The surface this nanobody covers is a largely helical face of a DUF465 domain-containing protein from Bradyrhizobium, where histidines, methionines and leucines mingle with charged side chains. All structures and changes in binding described here come from computation, not from measurement.

The target sequence: MDRTMFQQHLAMAERHVALSEKHLLKQEALIAELDRDGHDTADAVELLATMRATQRLHLQDRDRLLTELER

The starting nanobody: QVQLQESGGGLVQAGGSLRLSCTTSGRIPPNFTLSWFRQAPGEEREFVGAIILIDGEPDYADSVKGRFTISRDNAKNTFYLQMNSLKTEDTAVYYCAANNTPSPYFVEDYGYWGQGTQVTVSS

Co-folded model of the target and the binder:
Amino acid sequence: MDRTMFQQHLAMAERHVALSEKHLLKQEALIAELDRDGHDTADAVELLATMRATQRLHLQDRDRLLTELER
Amino acid sequence: QVQLQESGGGLVQAGGSLRLSCTTSGRIPPNFTLSWFRQAPGEEREFVGAIILIDGEPDYADSVKGRFTISRDNAKNTFYLQMNSLKTEDTAVYYCAANNTPSPYFVEDYGYWGQGTQVTVSS
Repeated sequence: MDRTMFQQHLAMAERHVALSEKHLLKQEALIAELDRDGHDTADAVELLATMRATQRLHLQDRDRLLTELER
Repeated sequence: QVQLQESGGGLVQAGGSLRLSCTTSGRIPPNFTLSWFRQAPGEEREFVGAIILIDGEPDYADSVKGRFTISRDNAKNTFYLQMNSLKTEDTAVYYCAANNTPSPYFVEDYGYWGQGTQVTVSS
């Protein structure tokens, strides 16, 4: 992969990091609302765990791409 | 464990359209990434576009953005590449590929590949 492609992939990875953080904040707010209103939160909490795992991988990919661009 | 097969390649005139299909051996879990790559003679495999299944929004290489669209039909276990406004430089063997993580970026991370389908764009 040449430097131009690494730069394109870094931009993609940064977009996914930002998007997944936005989705995490929305999911946390949804869980707080459900809990306040007395609704079951189990499914929403399970999805939040999956979203957090995905966010960690997006961060790892961004860091890996930054490392390749520093070579 | 995951088997992929491309179809829909062929000869098309510049400016034309073609839809490629990638049939998977079964339902693909949401932690996977599905991608299209292409390879012209004498060149390395080039990223075309991908979808991280849990995210559901496709990403595209700059060279195809606005002309190519990725979509899915889960009932048919099929992943599509709609190619519009084709150019002669789009001539290549097109591959579908899968990574068992939500990561589209590194060709070496893809563990599952189809055999490829030839797309030829004539002027």

The binder, numbered sequentially along its chain, reaches the target mainly through its CDR2 and CDR3 loops. Each mutant is compared with the baseline, meaning the best design so far.

In the binder's CDR3, Tyr105 rests against target His9, Met12, Ala13, Asp61 and Leu65 and hydrogen bonds to the Ala13 backbone, while Asp109 forms a salt bridge with target Arg64. Is predicted binding worse or better with proline in place of Tyr105 and tyrosine in place of Asp109? Far worse, with no reliable bound structure. Losing either a broad ring or a charge pair could be responsible.

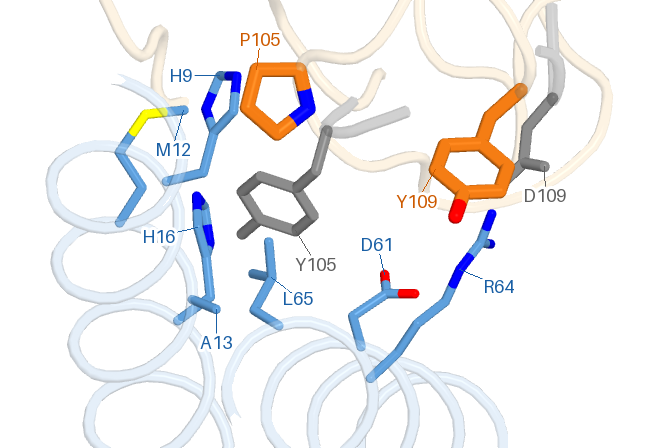
Proline in place of Tyr105 and tyrosine in place of Asp109, overlaid on the earlier pose, with old side chains gray, new ones orange and target residues, including His9, Met12 and Arg64, blue. Each close-up shows one of several predicted models, with close polar atoms joined by dashes; the text follows the consensus of the predictions, so the two can differ.

Ser103, also in CDR3, hydrogen bonds to target Asp61. Can aspartate in place of Ser103 be regarded as beneficial? No, it is predicted to be highly detrimental, and the binder finds no convincing placement. The likely trouble is that a hydrogen bond donor becomes a negative charge facing another negative charge.

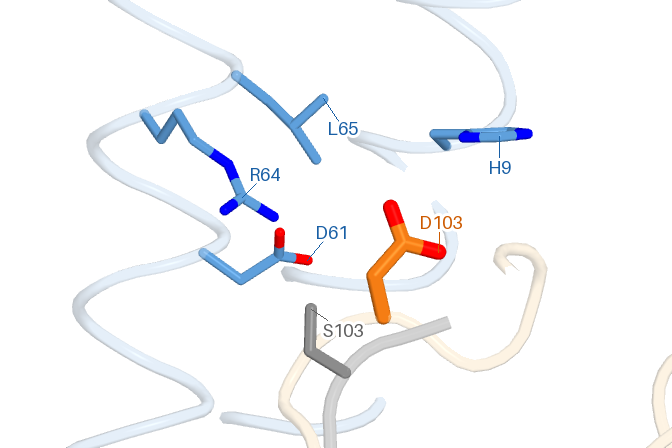
Aspartate in place of Ser103, with target His9, Asp61, Arg64 and Leu65.

The binder's Phe106 leans from CDR3 onto target Arg64 and Leu65. Is valine in place of Phe106 bad news for binding? Yes, the prediction is very bad news. The complex is too uncertain to read contacts from, but valine is probably too short to cover what the ring does.

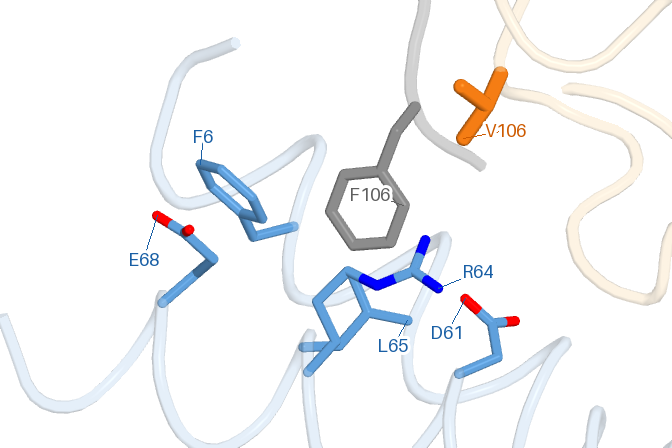
Valine in place of Phe106, with target Phe6, Arg64 and Leu65.

What is the verdict on methionine in place of Ser103, the binder's hydrogen bond partner for target Asp61? Detrimental, as modelled. Methionine touches target Leu57 and Asp61 without making that bond, and binder Tyr105 loses its hold on target Ala13 and Asp61. Although binder Pro102 gains target His58, this spot seems better suited to a small hydrogen bond donor.

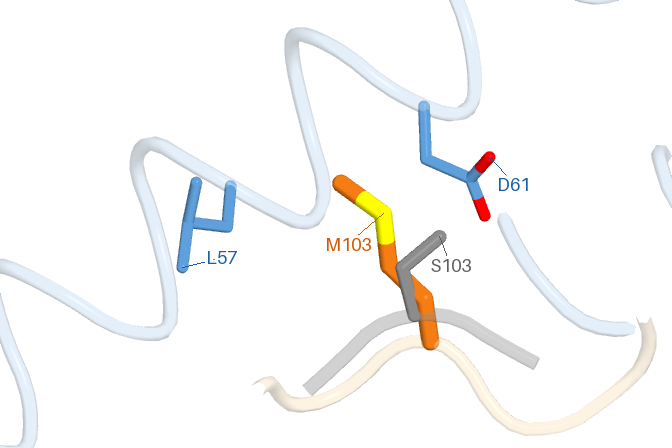
Methionine in place of Ser103, with target Leu57 and Asp61.

Ile54 in CDR2 lies against target Thr50 and Thr54, while the binder's Phe106 covers target Arg64 and Leu65. Imagine a mutant with serine in place of Ile54 and methionine in place of Phe106: how would its affinity compare? It is predicted to be far lower than the baseline's, and no trustworthy pose emerges. Both edits plausibly weaken nonpolar packing, but their effects cannot be separated.

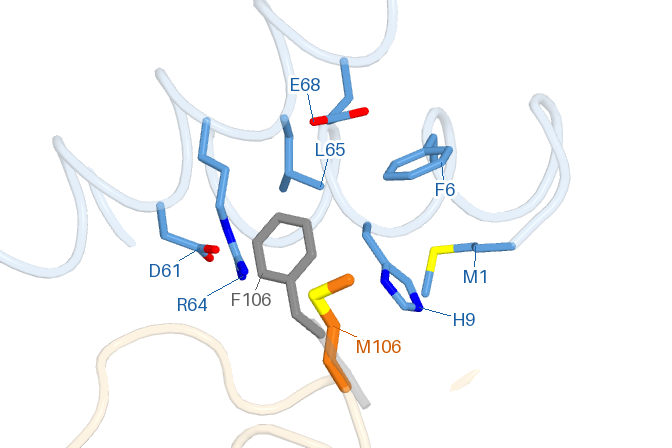
Methionine in place of Phe106, with target Phe6, Arg64 and Leu65.

The binder's Tyr105 spans target His9, Met12, Ala13, Asp61 and Leu65, bonding to the Ala13 backbone, whereas Gly111 in CDR3 makes no lasting target contact. Is binding worse or better with phenylalanine in place of Tyr105 and proline in place of Gly111? Better, by prediction, and this mutant becomes the baseline.

Phenylalanine gives up the hydrogen bond but keeps those neighbors and adds target His16. Binder Pro104 also gains target His16, and binder Phe106 reaches target Met1. The ring may sit more comfortably without its hydroxyl, and Pro111, still off the interface, may stiffen the loop. Neither edit can take sole credit.

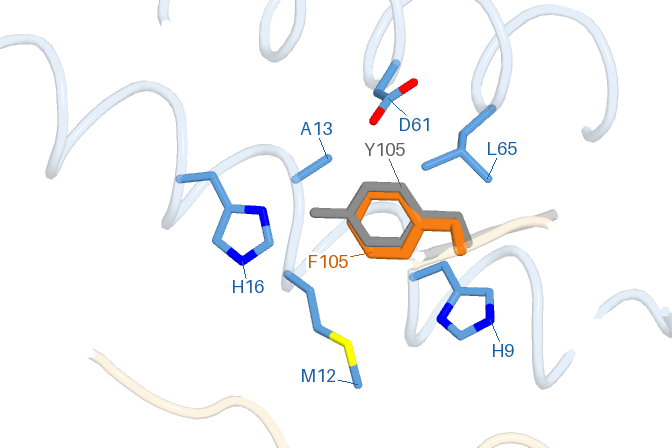
Phenylalanine in place of Tyr105, with target His9, Met12, Ala13, His16, Asp61 and Leu65.

Pro102 in CDR3 sits against target Thr54 and Leu57. Does glutamine in place of Pro102 count as beneficial? No, its computed effect is strongly detrimental. Glutamine keeps both neighbors and even hydrogen bonds to Thr54, but binder Pro104 leaves target His16, and framework Asp62 loses a backbone hydrogen bond with target Gln8. Proline's rigidity may matter more than an extra bond.

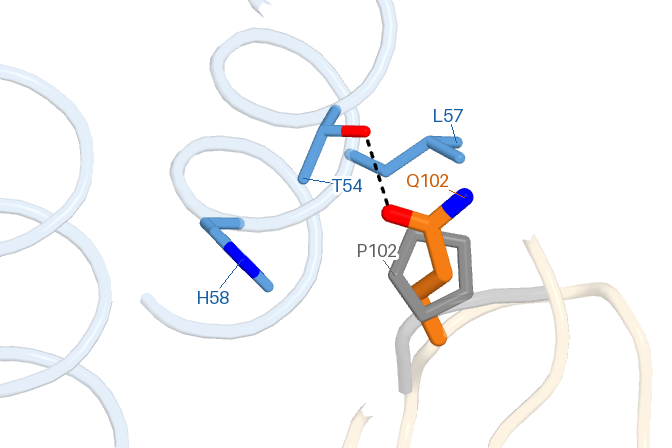
Glutamine in place of Pro102, with target Thr54, Leu57 and His58.

In the current baseline, Asp55 of CDR2 touches target Leu19 and hydrogen bonds to target His58. Is leucine in place of Asp55 bad news? No, it is good news for predicted binding, and the edit joins the baseline. Leucine nestles against target His16, Leu19, Ser20 and His58. Histidine rings offer packing surfaces as well as hydrogen bonds, and covering them with a nonpolar side chain probably pays better than partly burying a charge.

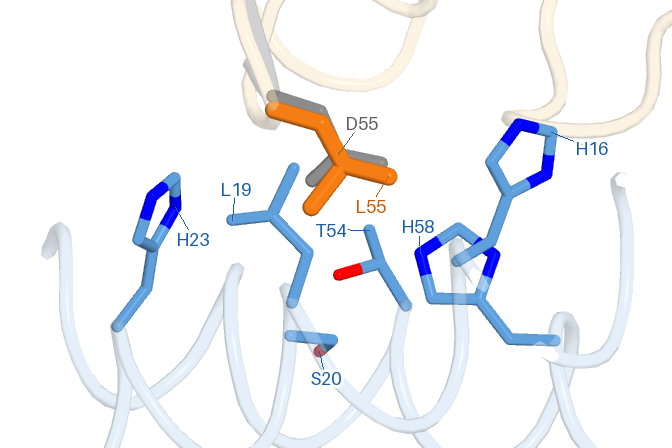
Leucine in place of Asp55, with target His16, Leu19, Ser20 and His58.

Binder Pro102 now contacts target Thr54, Leu57 and His58, and binder Asp109 still pairs with target Arg64. The verdict on glutamine in place of both Pro102 and Asp109? Severely detrimental, in the prediction. Gln102 holds only Thr54, with a hydrogen bond, and Gln109 just grazes Arg64, which also loses its salt bridge to binder Glu108. The edit at 102 was already costly alone on the previous baseline, so the price of the lost salt bridges is unclear.

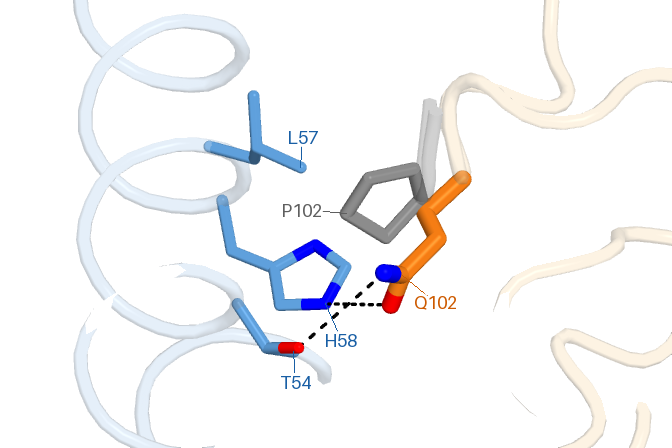
Glutamine in place of Pro102, shown beside target Thr54, Leu57 and His58.

The binder's Leu55 meets target His16, Leu19, Ser20 and His58. Suppose the only edit is isoleucine in place of Leu55: how does affinity compare? It is computed to be lower than the baseline's. Isoleucine touches the same residues, so the contacts do not explain the drop, though branching nearer the backbone may fit less well.

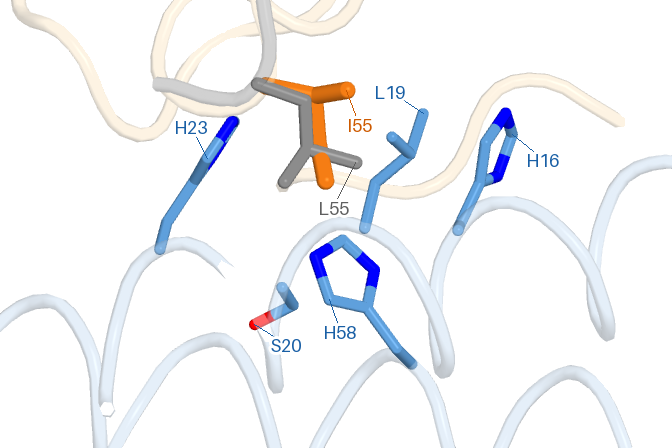
Isoleucine in place of Leu55, with target His16, Leu19, Ser20 and His58.

Asp59 in CDR2 lies against target Met12 and His16, hydrogen bonds to that histidine and forms a salt bridge with target Arg15. Is binding worse or better with valine in place of Asp59? Much worse, as modelled. Valine preserves the packing but neither polar interaction, and binder Pro58 loses its backbone hydrogen bond to Arg15. This part of the target appears to need the carboxylate.

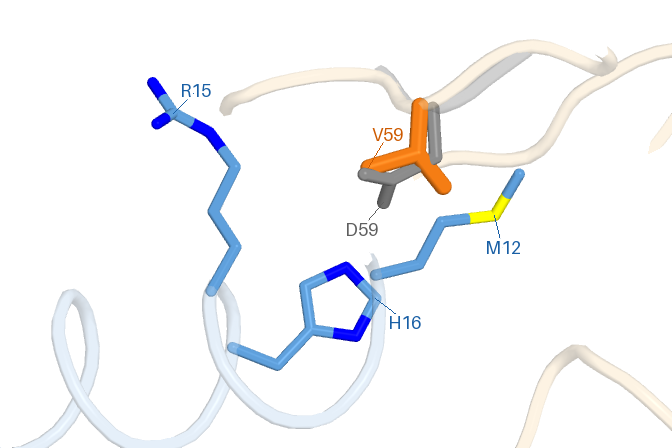
Valine in place of Asp59, with target Met12, Arg15 and His16.

Can valine in place of Leu55, the binder residue covering target His16, Leu19, Ser20 and His58, be considered beneficial? No, it is predicted to be detrimental. Valine only brushes target Leu19, Ser20, His23 and His58, and the salt bridge from binder Glu57 to target Arg15 disappears. Being nonpolar is apparently not enough without leucine's reach.

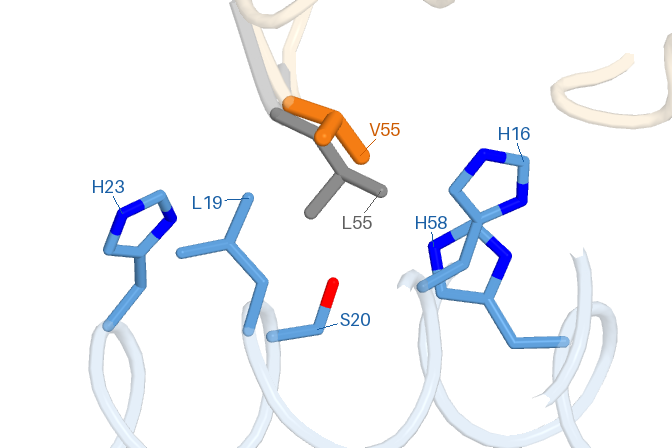
Valine in place of Leu55, with target Leu19, Ser20, His23 and His58.

Binder Ile54 rests on target Thr50, Met51 and Thr54, and binder Phe105 on target His9, Met12, Ala13, His16, Asp61 and Leu65. Is it bad news to put valine in place of Ile54 and leucine in place of Phe105? Yes, very bad news for expected binding. Valine retains its neighbors, but leucine keeps only His9, Met12 and Ala13. Target Arg15 also loses its links to binder Glu57 and Pro58 and ends up near the like charge of binder Lys65. The missing ring is the likelier cause, though neither edit is tested alone.

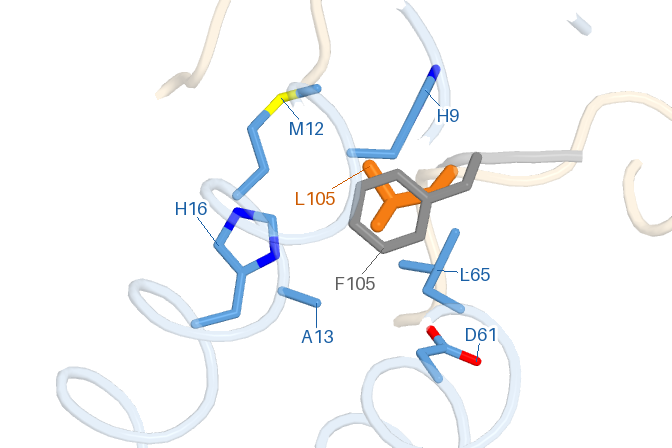
Leucine in place of Phe105, with target His9, Met12, Ala13, His16, Asp61 and Leu65.

In CDR3, Thr101 has no consistent target contact, while Pro102 meets target Thr54, Leu57 and His58. Picture phenylalanine in place of Thr101 and asparagine in place of Pro102: where would affinity stand? Far below the baseline's, by prediction. The new ring reaches Leu57, but asparagine is left merely skimming that residue, and binder Pro104 loses target His16. This fits the idea that Pro102 shapes the loop, although the ring may share the blame.

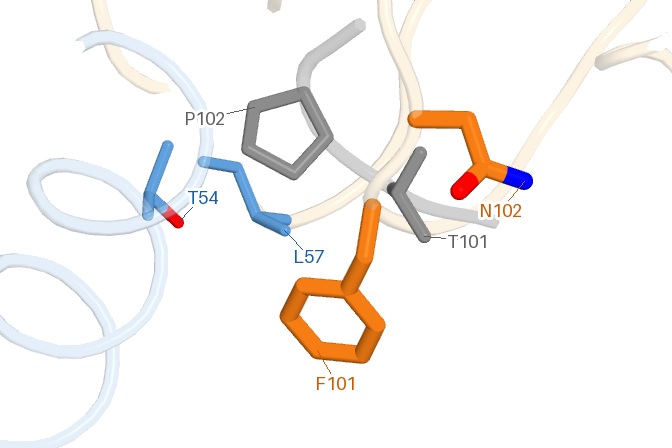
Phenylalanine in place of Thr101 and asparagine in place of Pro102, with the old binder overlaid on the new pose beside target Thr54 and Leu57.

Pro104 in CDR3 presses against target His16. And the verdict on alanine in place of Pro104? Strongly detrimental to computed binding. Alanine loses His16 and makes only glancing contact with target Asp61. The proline probably supplies both a packing surface and a backbone bend that positions its neighbors.

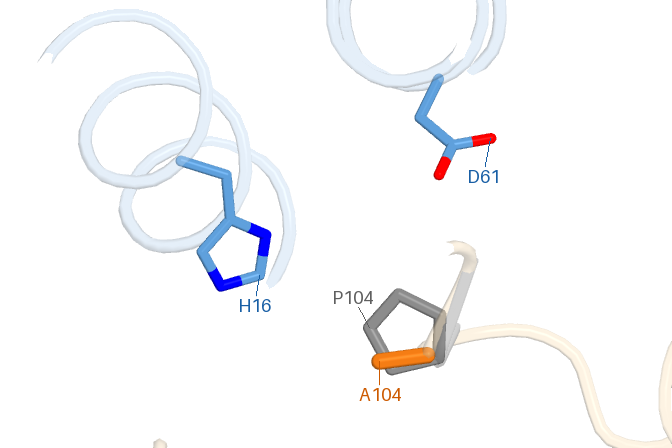
Alanine in place of Pro104, with target His16 and Asp61.

In CDR2, Ile52 touches target His16 and His58, while Asp59 contacts target Met12 and makes polar links to target Arg15 and His16. Is binding worse or better with serine in place of both Ile52 and Asp59? It is predicted to be far worse, with no dependable arrangement of the complex. Stripping nonpolar bulk and a charge from around His16 together is presumably too much.

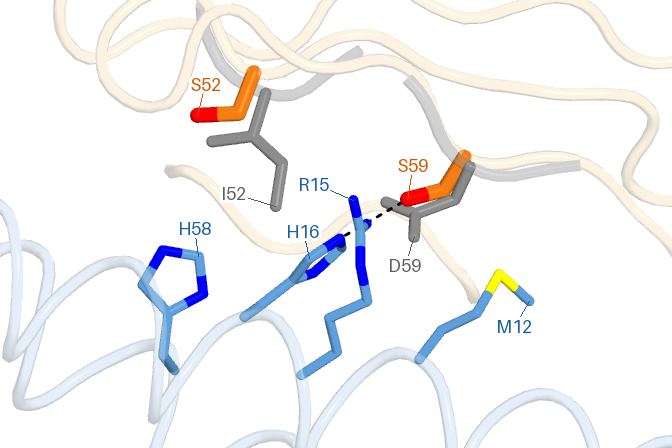
Serine in place of both Ile52 and Asp59, with target Met12, Arg15, His16 and His58.

The best design overall carries leucine in place of Asp55, phenylalanine in place of Tyr105 and proline in place of Gly111. It is predicted to bind far better than the starting nanobody, and its interface is modelled with confidence.

Its sequence: QVQLQESGGGLVQAGGSLRLSCTTSGRIPPNFTLSWFRQAPGEEREFVGAIILILGEPDYADSVKGRFTISRDNAKNTFYLQMNSLKTEDTAVYYCAANNTPSPFFVEDYPYWGQGTQVTVSS

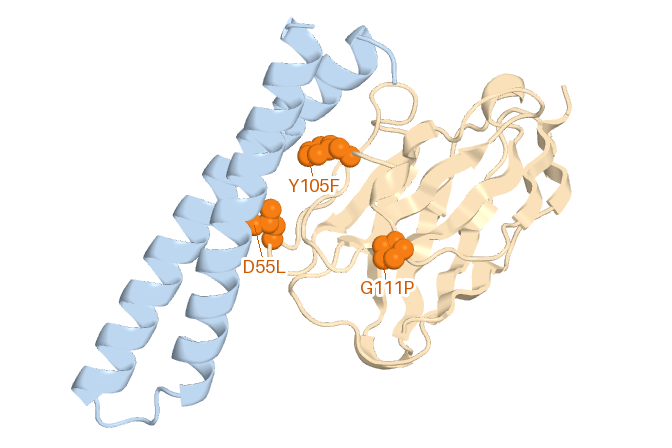
The whole final complex, with the target pale blue, the binder pale orange and side chains that differ from the start as orange spheres.

Against this target, the predictions favor closely fitted nonpolar side chains alongside specific polar partners. In CDR2, that means leucine at 55, ahead of aspartate, isoleucine or valine, to cover target His16, Leu19, Ser20 and His58, and aspartate at 59 to engage target Arg15 and His16. The binder's Ile52 and Ile54 add packing, though they are edited only alongside other positions.

In CDR3, the predictions favor prolines at 102 and 104, a small hydrogen bond donor at 103 facing target Asp61, and aromatic rings at 105 and 106. The preference for phenylalanine over tyrosine at 105 is seen only together with Pro111. The binder's Glu108 and Asp109 complement target Arg64, although their separate worth is untested.

The edits to avoid, on these predictions, are those that shrink the rings, replace the interface prolines, set a negative charge against target Asp61 or take the carboxylate from binder position 59.